# Mutating a minibinder against an HTH-like domain-containing protein

The target is an HTH-like domain-containing protein from Flavobacteriales.

Target sequence: MEIKELSDILSHNYTNAYNGEKVVQIHLFGIKYGEIIRKEKYSSKDIINQSGLNESYVTELNKGIKLREKVVFENDELELNNLGKILKDNYENAKNGETVSSIYLFGIKYGKLIKTKNYSINEIISISEINDSYFAELNKGIKLSEYITIK

Starting binder: SEEERDRRFGAAFNAALEIALEAAKRAARARREGTSADEEVADLRRELAELNAVFSILPDGGYLLTIIDPSPEEMEFDIHVN

Here is the predicted structure of the unmutated complex.
């Protein structure tokens, strides 16, 4: 996505916003496109200037971009915590003799997610409160997830 | 100990998965080379049978592992190889 396209979107959203909602539209734009803006290393000042907006709005665009980053960080924290809780529940609710199998199954089920997000296996285990020596079993399940899908 | 027993049972479960993955790799190689996939995996199928597991080569060319015991409910796994 080119900087001109982003600037045209911002100009459109700002112009069509009701009075009292124009700054909200700048914040929402920063939330929606903040990852692209950071990845492509576009200048917030250049985006604002090309949009034809007052230069004072550069601060508001940056607030939206930073808010996106905070939301992503908080969502990842919640996801990591939920993974640990799922592992704990699967381990505790497993049938007699199947407790360790549940660790392999968890690794197979969530392994692609864990690898994609680069979540720490040790942190997942810590949150789950299972014995940290189960690192080996969980790691094997995660590796198997590349080849095996639970049906 | 209970933990030691659970680890041995989990290791058998993992062994079934790893044997099935090896069987799928052999079957895929046999298909590429024009040899019998069923003959190439026969020993691995016998090992899996001792673990109450069945490795299947599907008509569409896919690979399936079914683990039967001790659950009243079967577990099935799709295995993905080249």
């Amino acid at each position: 996505m080119e900087i001109k396209e982003l600037s045209d979107i911002l100009s459109h959203n700002y112009t069509n916003a009701y009075n009292g909602e124009k700054v909200v539209q700048i914040h929402l734009f920063g939330i929606k496109y903040g990852e692209i803006i950071r990845k492509e290393k576009y200048s917030s000042k250049d985006i604002i200037n090309q949009s034809g907006l007052n230069e004072s709005y550069v601060t508001e665009l940056n607030k939206g971009i930073k808010l996106r980053e905070k939301v992503v960080f908080e969502n990842d924290e919640l996801e990591l915590n939920n993974l640990g809780k799922i592992l704990k529940d699967n381990y505790e609710n497993a049938k007699n003799g199947e407790t360790v199998s549940s660790i392999y199954l968890f690794g197979i089920k969530y392994g692609k997610l864990i690898k994609t997000k680069n979540y720490s296996i040790n942190e997942i285990i810590s949150i789950s409160e299972i014995n940290d020596s189960y690192f080996a079993e969980l790691n094997k399940g995660i590796k198997l997830s590349e080849y095996i899908t639970i049906k | 100990s209970e933990e030691e027993r659970d680890r041995r049972f989990g290791a058998a479960f993992n062994a079934a998965l790893e044997i099935a993955l090896e069987a799928a790799k052999r079957a895929a190689r046999a298909r590429r080379e024009g040899t019998s996939a069923d003959e190439e995996v026969a020993d691995l199928r016998r090992e899996l049978a001792e673990l109450n597991a069945v490795f299947s080569i599907l008509p569409d060319g896919g690979y399936l592992l079914t683990i039967i015991d001790p659950s009243p409910e079967e577990m099935e796994f799709d295995i993905h190889v080249n």

All structures and binding effects here were computed, and only experiments could confirm them.

## R7→W + D78→S

Binder R7, in the first helix, hydrogen-bonded to target S133, lay against Y134 and formed a salt bridge with E137. Binder D78, in the third strand, paired its backbone with target T149 and salt-bridged K151.

Predicted binding after these mutations was tentatively much reduced, and the binder could not be placed reliably. Both new side chains are neutral, so losing two salt bridges may have been responsible. The starting design remained the running best.

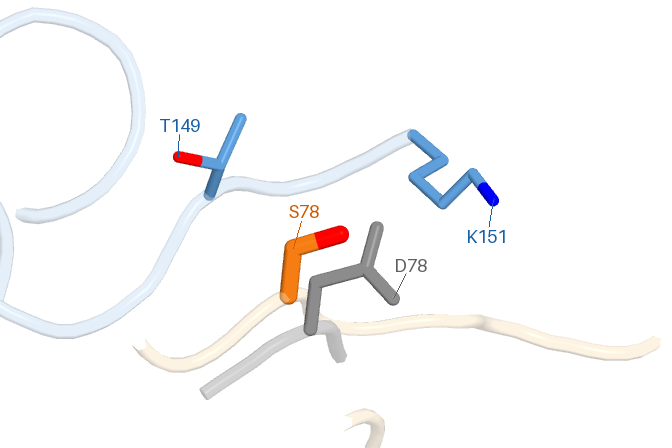
D78→S beside target T149 and K151, with the old side chain gray, the new one orange and target residues blue. The close-ups each come from a single predicted structure, whose polar contacts are dashed; some don't hold up in repeat predictions, and the text doesn't count them.

## D6→W + E18→L

In the binder's first helix, D6 hydrogen-bonded to target T99, while E18 grazed target L144.

By the model's reckoning, this candidate was a far weaker binder than the running best, with no dependable pose. Tryptophan may be too bulky beside the T99 loop, though E18→L could have contributed.

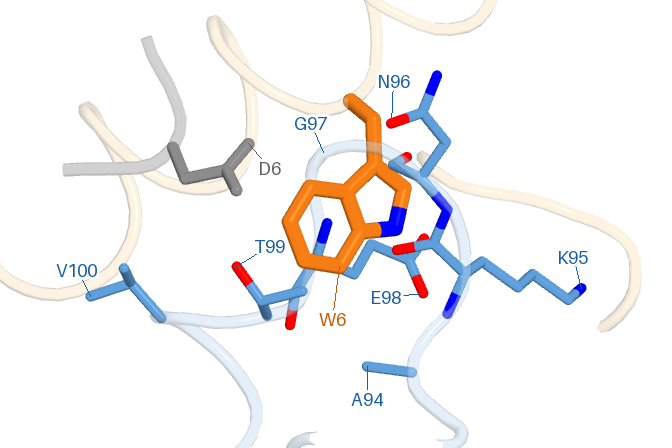
D6→W near target G97, T99 and V100, with the variant overlaid on the earlier pose.

## F13→Y + M75→E

The binder's helical F13 rested on target S101, Y104 and L105, and its strand residue M75 also met L105.

Introducing both mutations sharply decreased predicted affinity and left the pose uncertain. Burying a hydroxyl or a charge costs favorable contacts with water, so either could have been unwelcome near L105.

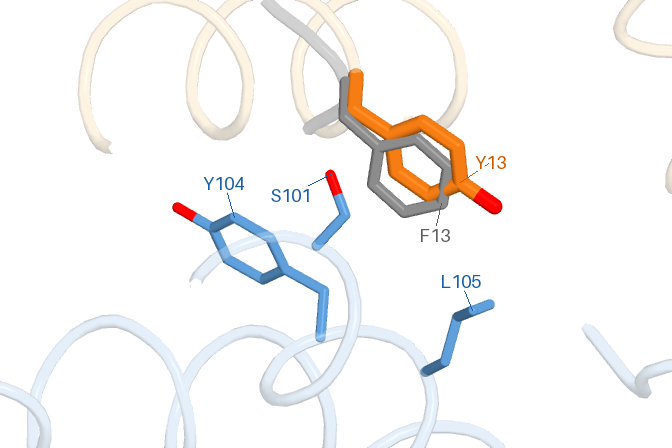
F13→Y beside target S101, Y104 and L105.

## R5→S + F77→L

Binder R5 hydrogen-bonded from the helix to target N96. Binder F77, on the third strand, nestled against target L105, I148 and I150.

For this candidate, predicted binding probably deteriorated greatly, and no convincing complex emerged. Leucine may underfill the ring's hydrophobic site, and serine may fall short of N96.

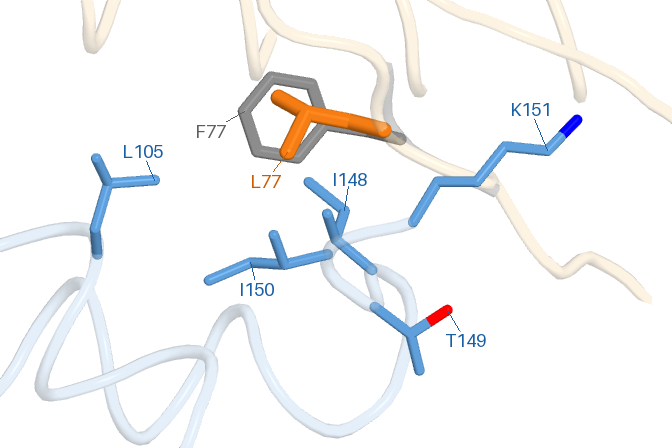
F77→L among target L105, I148 and I150.

## P70→L + I79→P

The binder's loop residue P70 brushed target E98, and its strand residue I79 brushed Y147 and I148.

With these mutations, computed affinity worsened severely, and the binder's position was unresolved. Proline lacks a backbone NH and fits strands poorly, so I79→P may have distorted the segment that paired with the target.

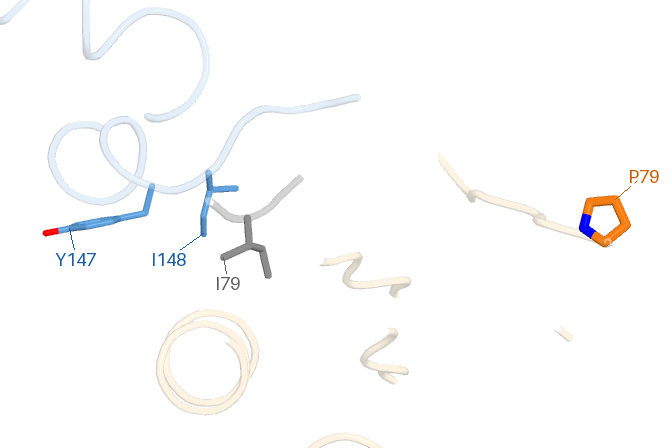
I79→P near target Y147 and I148, with the variant overlaid on the earlier pose.

## R7→G + L21→I

Binder R7 engaged target S133, Y134 and E137. Farther along the helix, binder L21 leaned on target Y147.

Benchmarked against the running best, the candidate ranked far lower for predicted binding and lacked a trustworthy pose. Glycine removes the whole side chain and tends to destabilize helices, making R7→G a plausible cause.

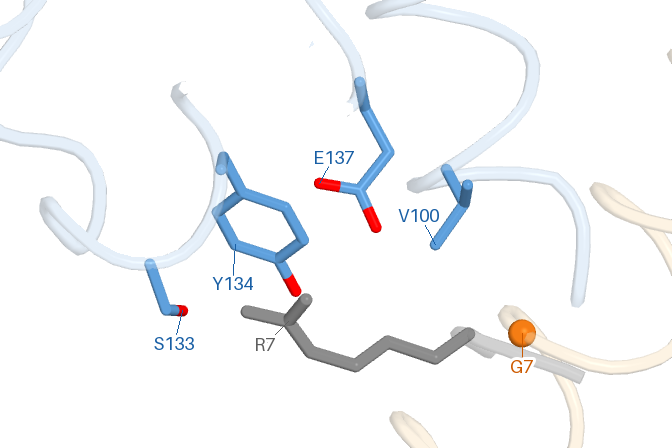
R7→G opposite target V100, S133, Y134 and E137.

## R7→K + P70→I

Binder R7 supplied the salt bridge to target E137, whereas the loop's P70 only skimmed target E98.

Modelled binding was tentatively reduced, again without a reliable pose. Lysine keeps the charge but lacks arginine's flat, branched hydrogen-bonding tip. Charge alone may not suffice, although P70→I clouded the comparison.

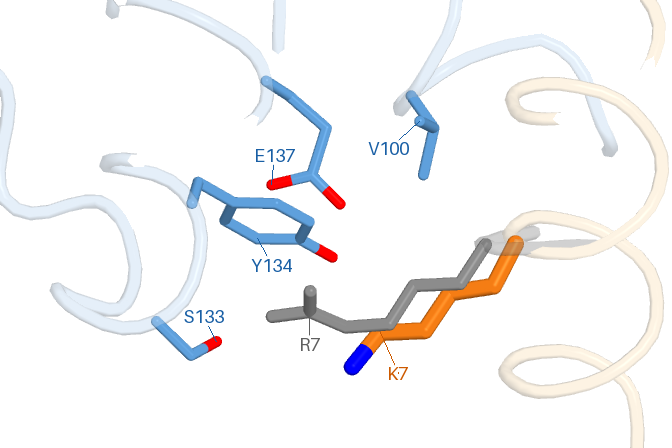
R7→K opposite target V100, S133, Y134 and E137.

## E3→D + I79→V

Binder E3, near the helix's start, lightly touched target N131, S133 and Y134. Binder I79 lay at the fringe of target Y147 and I148.

The model judged this candidate a much weaker binder and could not settle its placement. Each side chain lost just one carbon, and such faint contacts do not explain the drop.

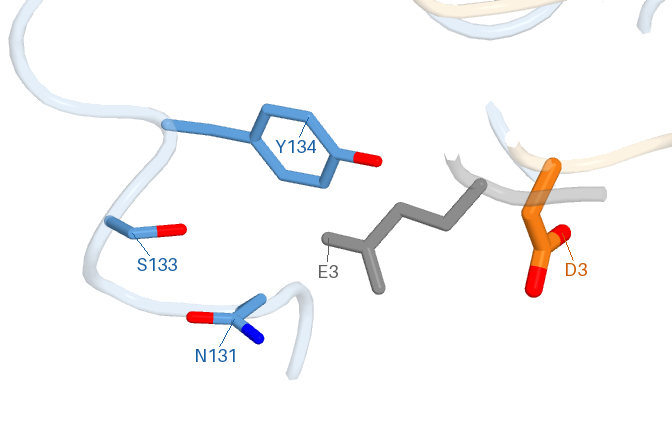
E3→D near target N131, S133 and Y134, with the variant overlaid on the earlier pose.

## L21→F + D78→P

Binder L21 sat against target Y147, while binder D78 made backbone hydrogen bonds with target T149 and a salt bridge with K151.

Introducing the pair greatly decreased expected affinity, leaving no credible pose. Proline cannot donate a backbone hydrogen bond, so it probably disrupted strand pairing; the larger ring at 21 may also have interfered.

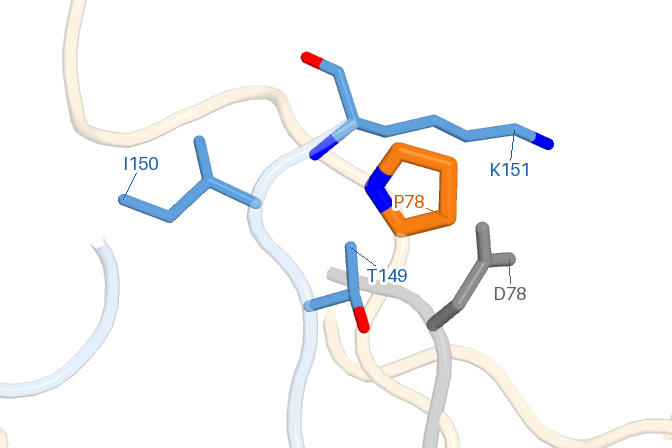
D78→P beside target T149, I150 and K151, with the variant overlaid on the earlier pose.

## R5→M + F9→W

These binder helix residues faced one target loop: R5 hydrogen-bonded to N96, and F9 covered G97.

Binding, as modelled, probably deteriorated. M5 made no lasting target contact, W9 still covered G97, and binder D6 gained a hydrogen bond to the T99 backbone. Losing the N96 bond may have outweighed that gain, or the larger ring may have fitted less well.

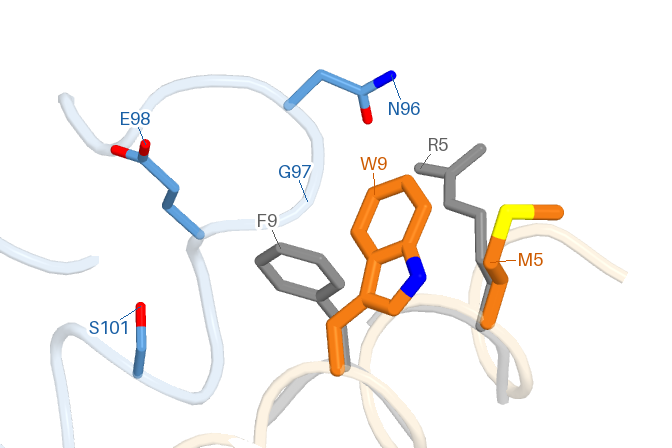
F9→W and R5→M near target N96, G97, E98 and S101.

## D6→S + F13→M

Binder D6 hydrogen-bonded to target T99, and two helical turns away, F13 contacted target S101, Y104 and L105.

With these mutations, predicted affinity improved, and the candidate became the running best. S6 kept a hydrogen bond to T99, added bonds to the T99 and V100 backbones, and fitted against G97 and V100. M13 retained the ring's three partners. Elsewhere, binder E2 reached target N96 and G97, and R7 met V100, while F9 left G97.

Small, neutral serine may let the helix approach the loop more closely, and flexible methionine may accommodate that shift. Neither was tested alone.

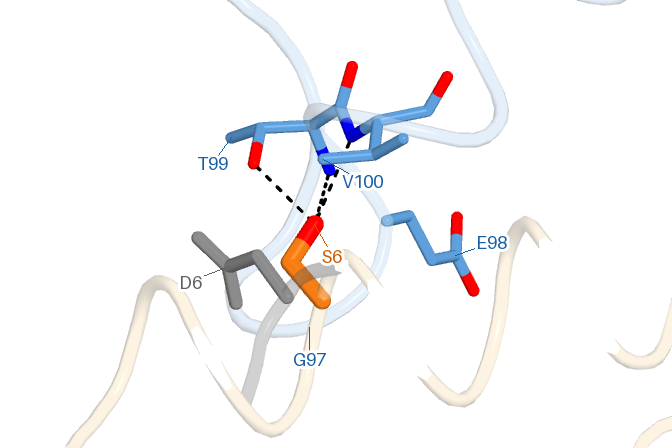
D6→S beside target G97, E98, T99 and V100.

## A27→V + P70→L

In the running best, now carrying S6 and M13, neither the binder's helical A27 nor its loop residue P70 touched the target consistently.

This candidate ranked higher for predicted binding and became the running best. V27 made no regular contact, and L70 only grazed target E98 and S101. However, binder S71 gained hydrogen bonds to E98, and M75 settled against L105. S6 lost its bonds to the target backbone, and F9 lost a contact with S101.

Replacing proline may have freed the loop to reach E98, though V27 could have helped indirectly. The earlier loss with P70→L may therefore have come from its partner, I79→P.

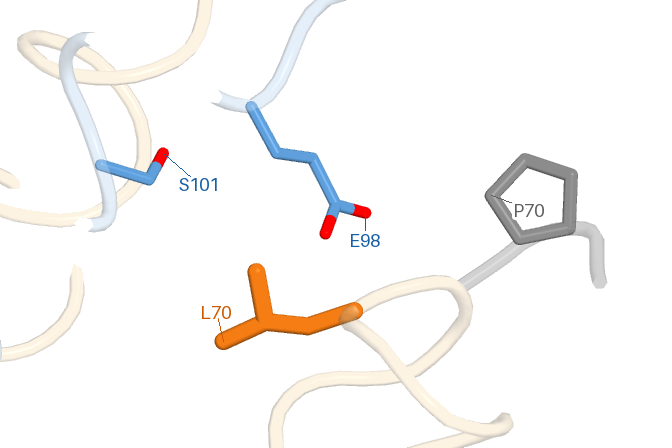
P70→L near target E98 and S101, with the old binder overlaid on the new pose.

## E18→K + L21→E

On the helix of the running best, E18 skirted target L144, and L21 lay against target Y147.

Predicted binding was tentatively far lower, with no well-defined pose. Glutamate is probably a poor partner for Y147's aromatic face, and K18 might be repelled by nearby target K140.

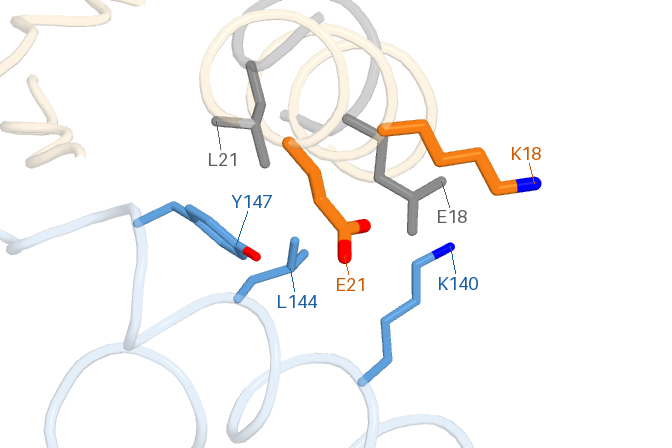
L21→E and E18→K near target K140, L144 and Y147.

## E2→D + L21→I

Binder E2, at the helix tip, made only glancing contact with target N96 and G97, while binder L21 met target Y147.

By the model's reckoning, this candidate bound about as well as the running best, which was retained. D2 grazed only N96, and I21 touched both Y147 and I148. Binder S6 regained its bonds to the target backbone, and I79 met I148, without net benefit. Isoleucine thus seemed tolerable at 21, pointing toward glycine as the problem in R7→G + L21→I.

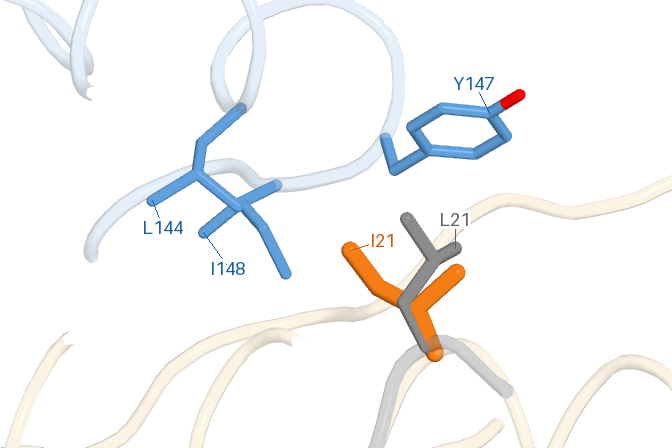
L21→I beside target L144, Y147 and I148.

## R7→Q + M13→F

Binder R7 contacted target V100 and Y134, hydrogen-bonded to S133 and salt-bridged E137. Binder M13 lay on target S101, Y104 and L105.

Introducing these mutations decreased predicted affinity. Q7 only brushed V100, Y134 and E137, with neither hydrogen bond nor salt bridge, whereas F13 kept all three partners. Binder S6 also lost contact with V100, and S71 lost a bond to E98. The missing arginine is the likelier cause, although restoring phenylalanine may have mattered too.

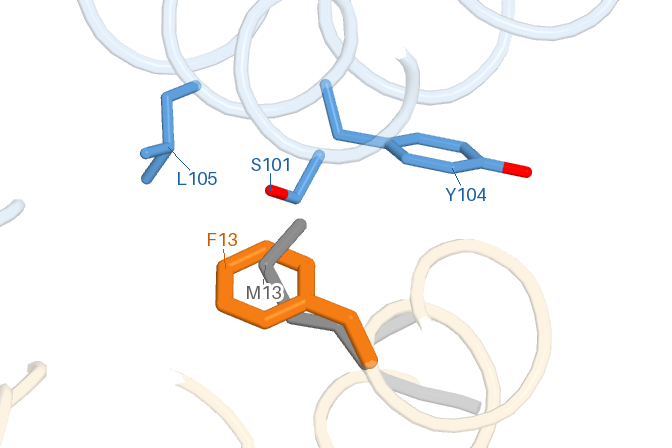
M13→F beside target S101, Y104 and L105.

## A11→E + M13→W

In the binder's helix, A11 lay at the edge of target Y104, and M13 occupied the patch formed by S101, Y104 and L105.

For this candidate, modelled binding probably deteriorated sharply, and its placement was unreliable. Tryptophan may overfill a site that accepted methionine and phenylalanine, though the new charge at 11 could share responsibility.

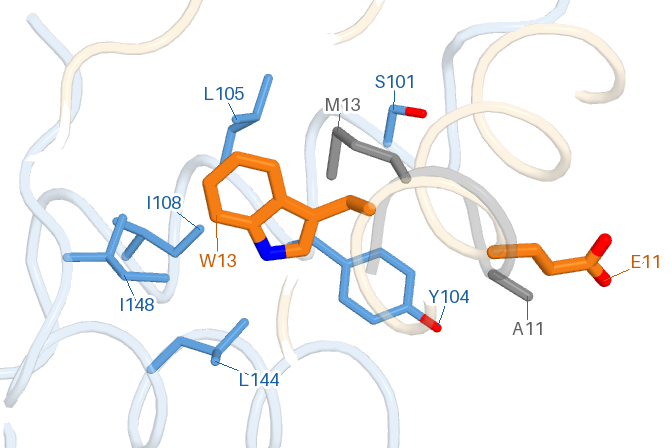
M13→W near target S101, Y104, L105 and I108, with the variant overlaid on the earlier pose.

## The final design

The best design overall carried D6→S + F13→M + A27→V + P70→L. Its predicted binding was far better than the starting binder's, and its interface was modelled with confidence.

Final binder: SEEERSRRFGAAMNAALEIALEAAKRVARARREGTSADEEVADLRRELAELNAVFSILPDGGYLLTIIDLSPEEMEFDIHVN

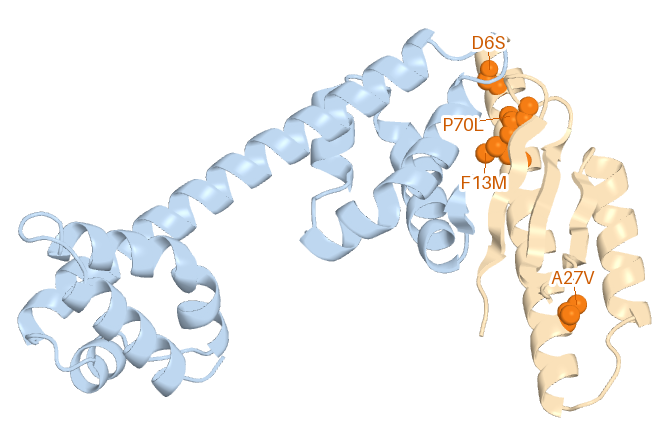
The final complex, with the target pale blue, the binder pale orange and side chains that differ from the start as orange spheres.

## What this target wants

The predictions favor a helix and a strand sharing the target's hydrophobic surface. Binder M13 covers target Y104 and L105, L17 meets L144 and I148, and M75 and F77 converge on L105. Position 21 suits leucine or isoleucine against Y147. Binder E76, D78 and H80 pair their backbones with target K151, T149 and Y147.

At the polar end, the predictions favor small S6 beside target T99, R7 reaching S133 and E137, and a loop that brings S71 to E98. Every candidate replacing R7 fared worse.

They argue against proline in the pairing strand, tryptophan at 6 or 13, a smaller side chain at 77, and charge at 21 or 75. Because every mutation was tested with a partner, these preferences for individual positions remain inferences.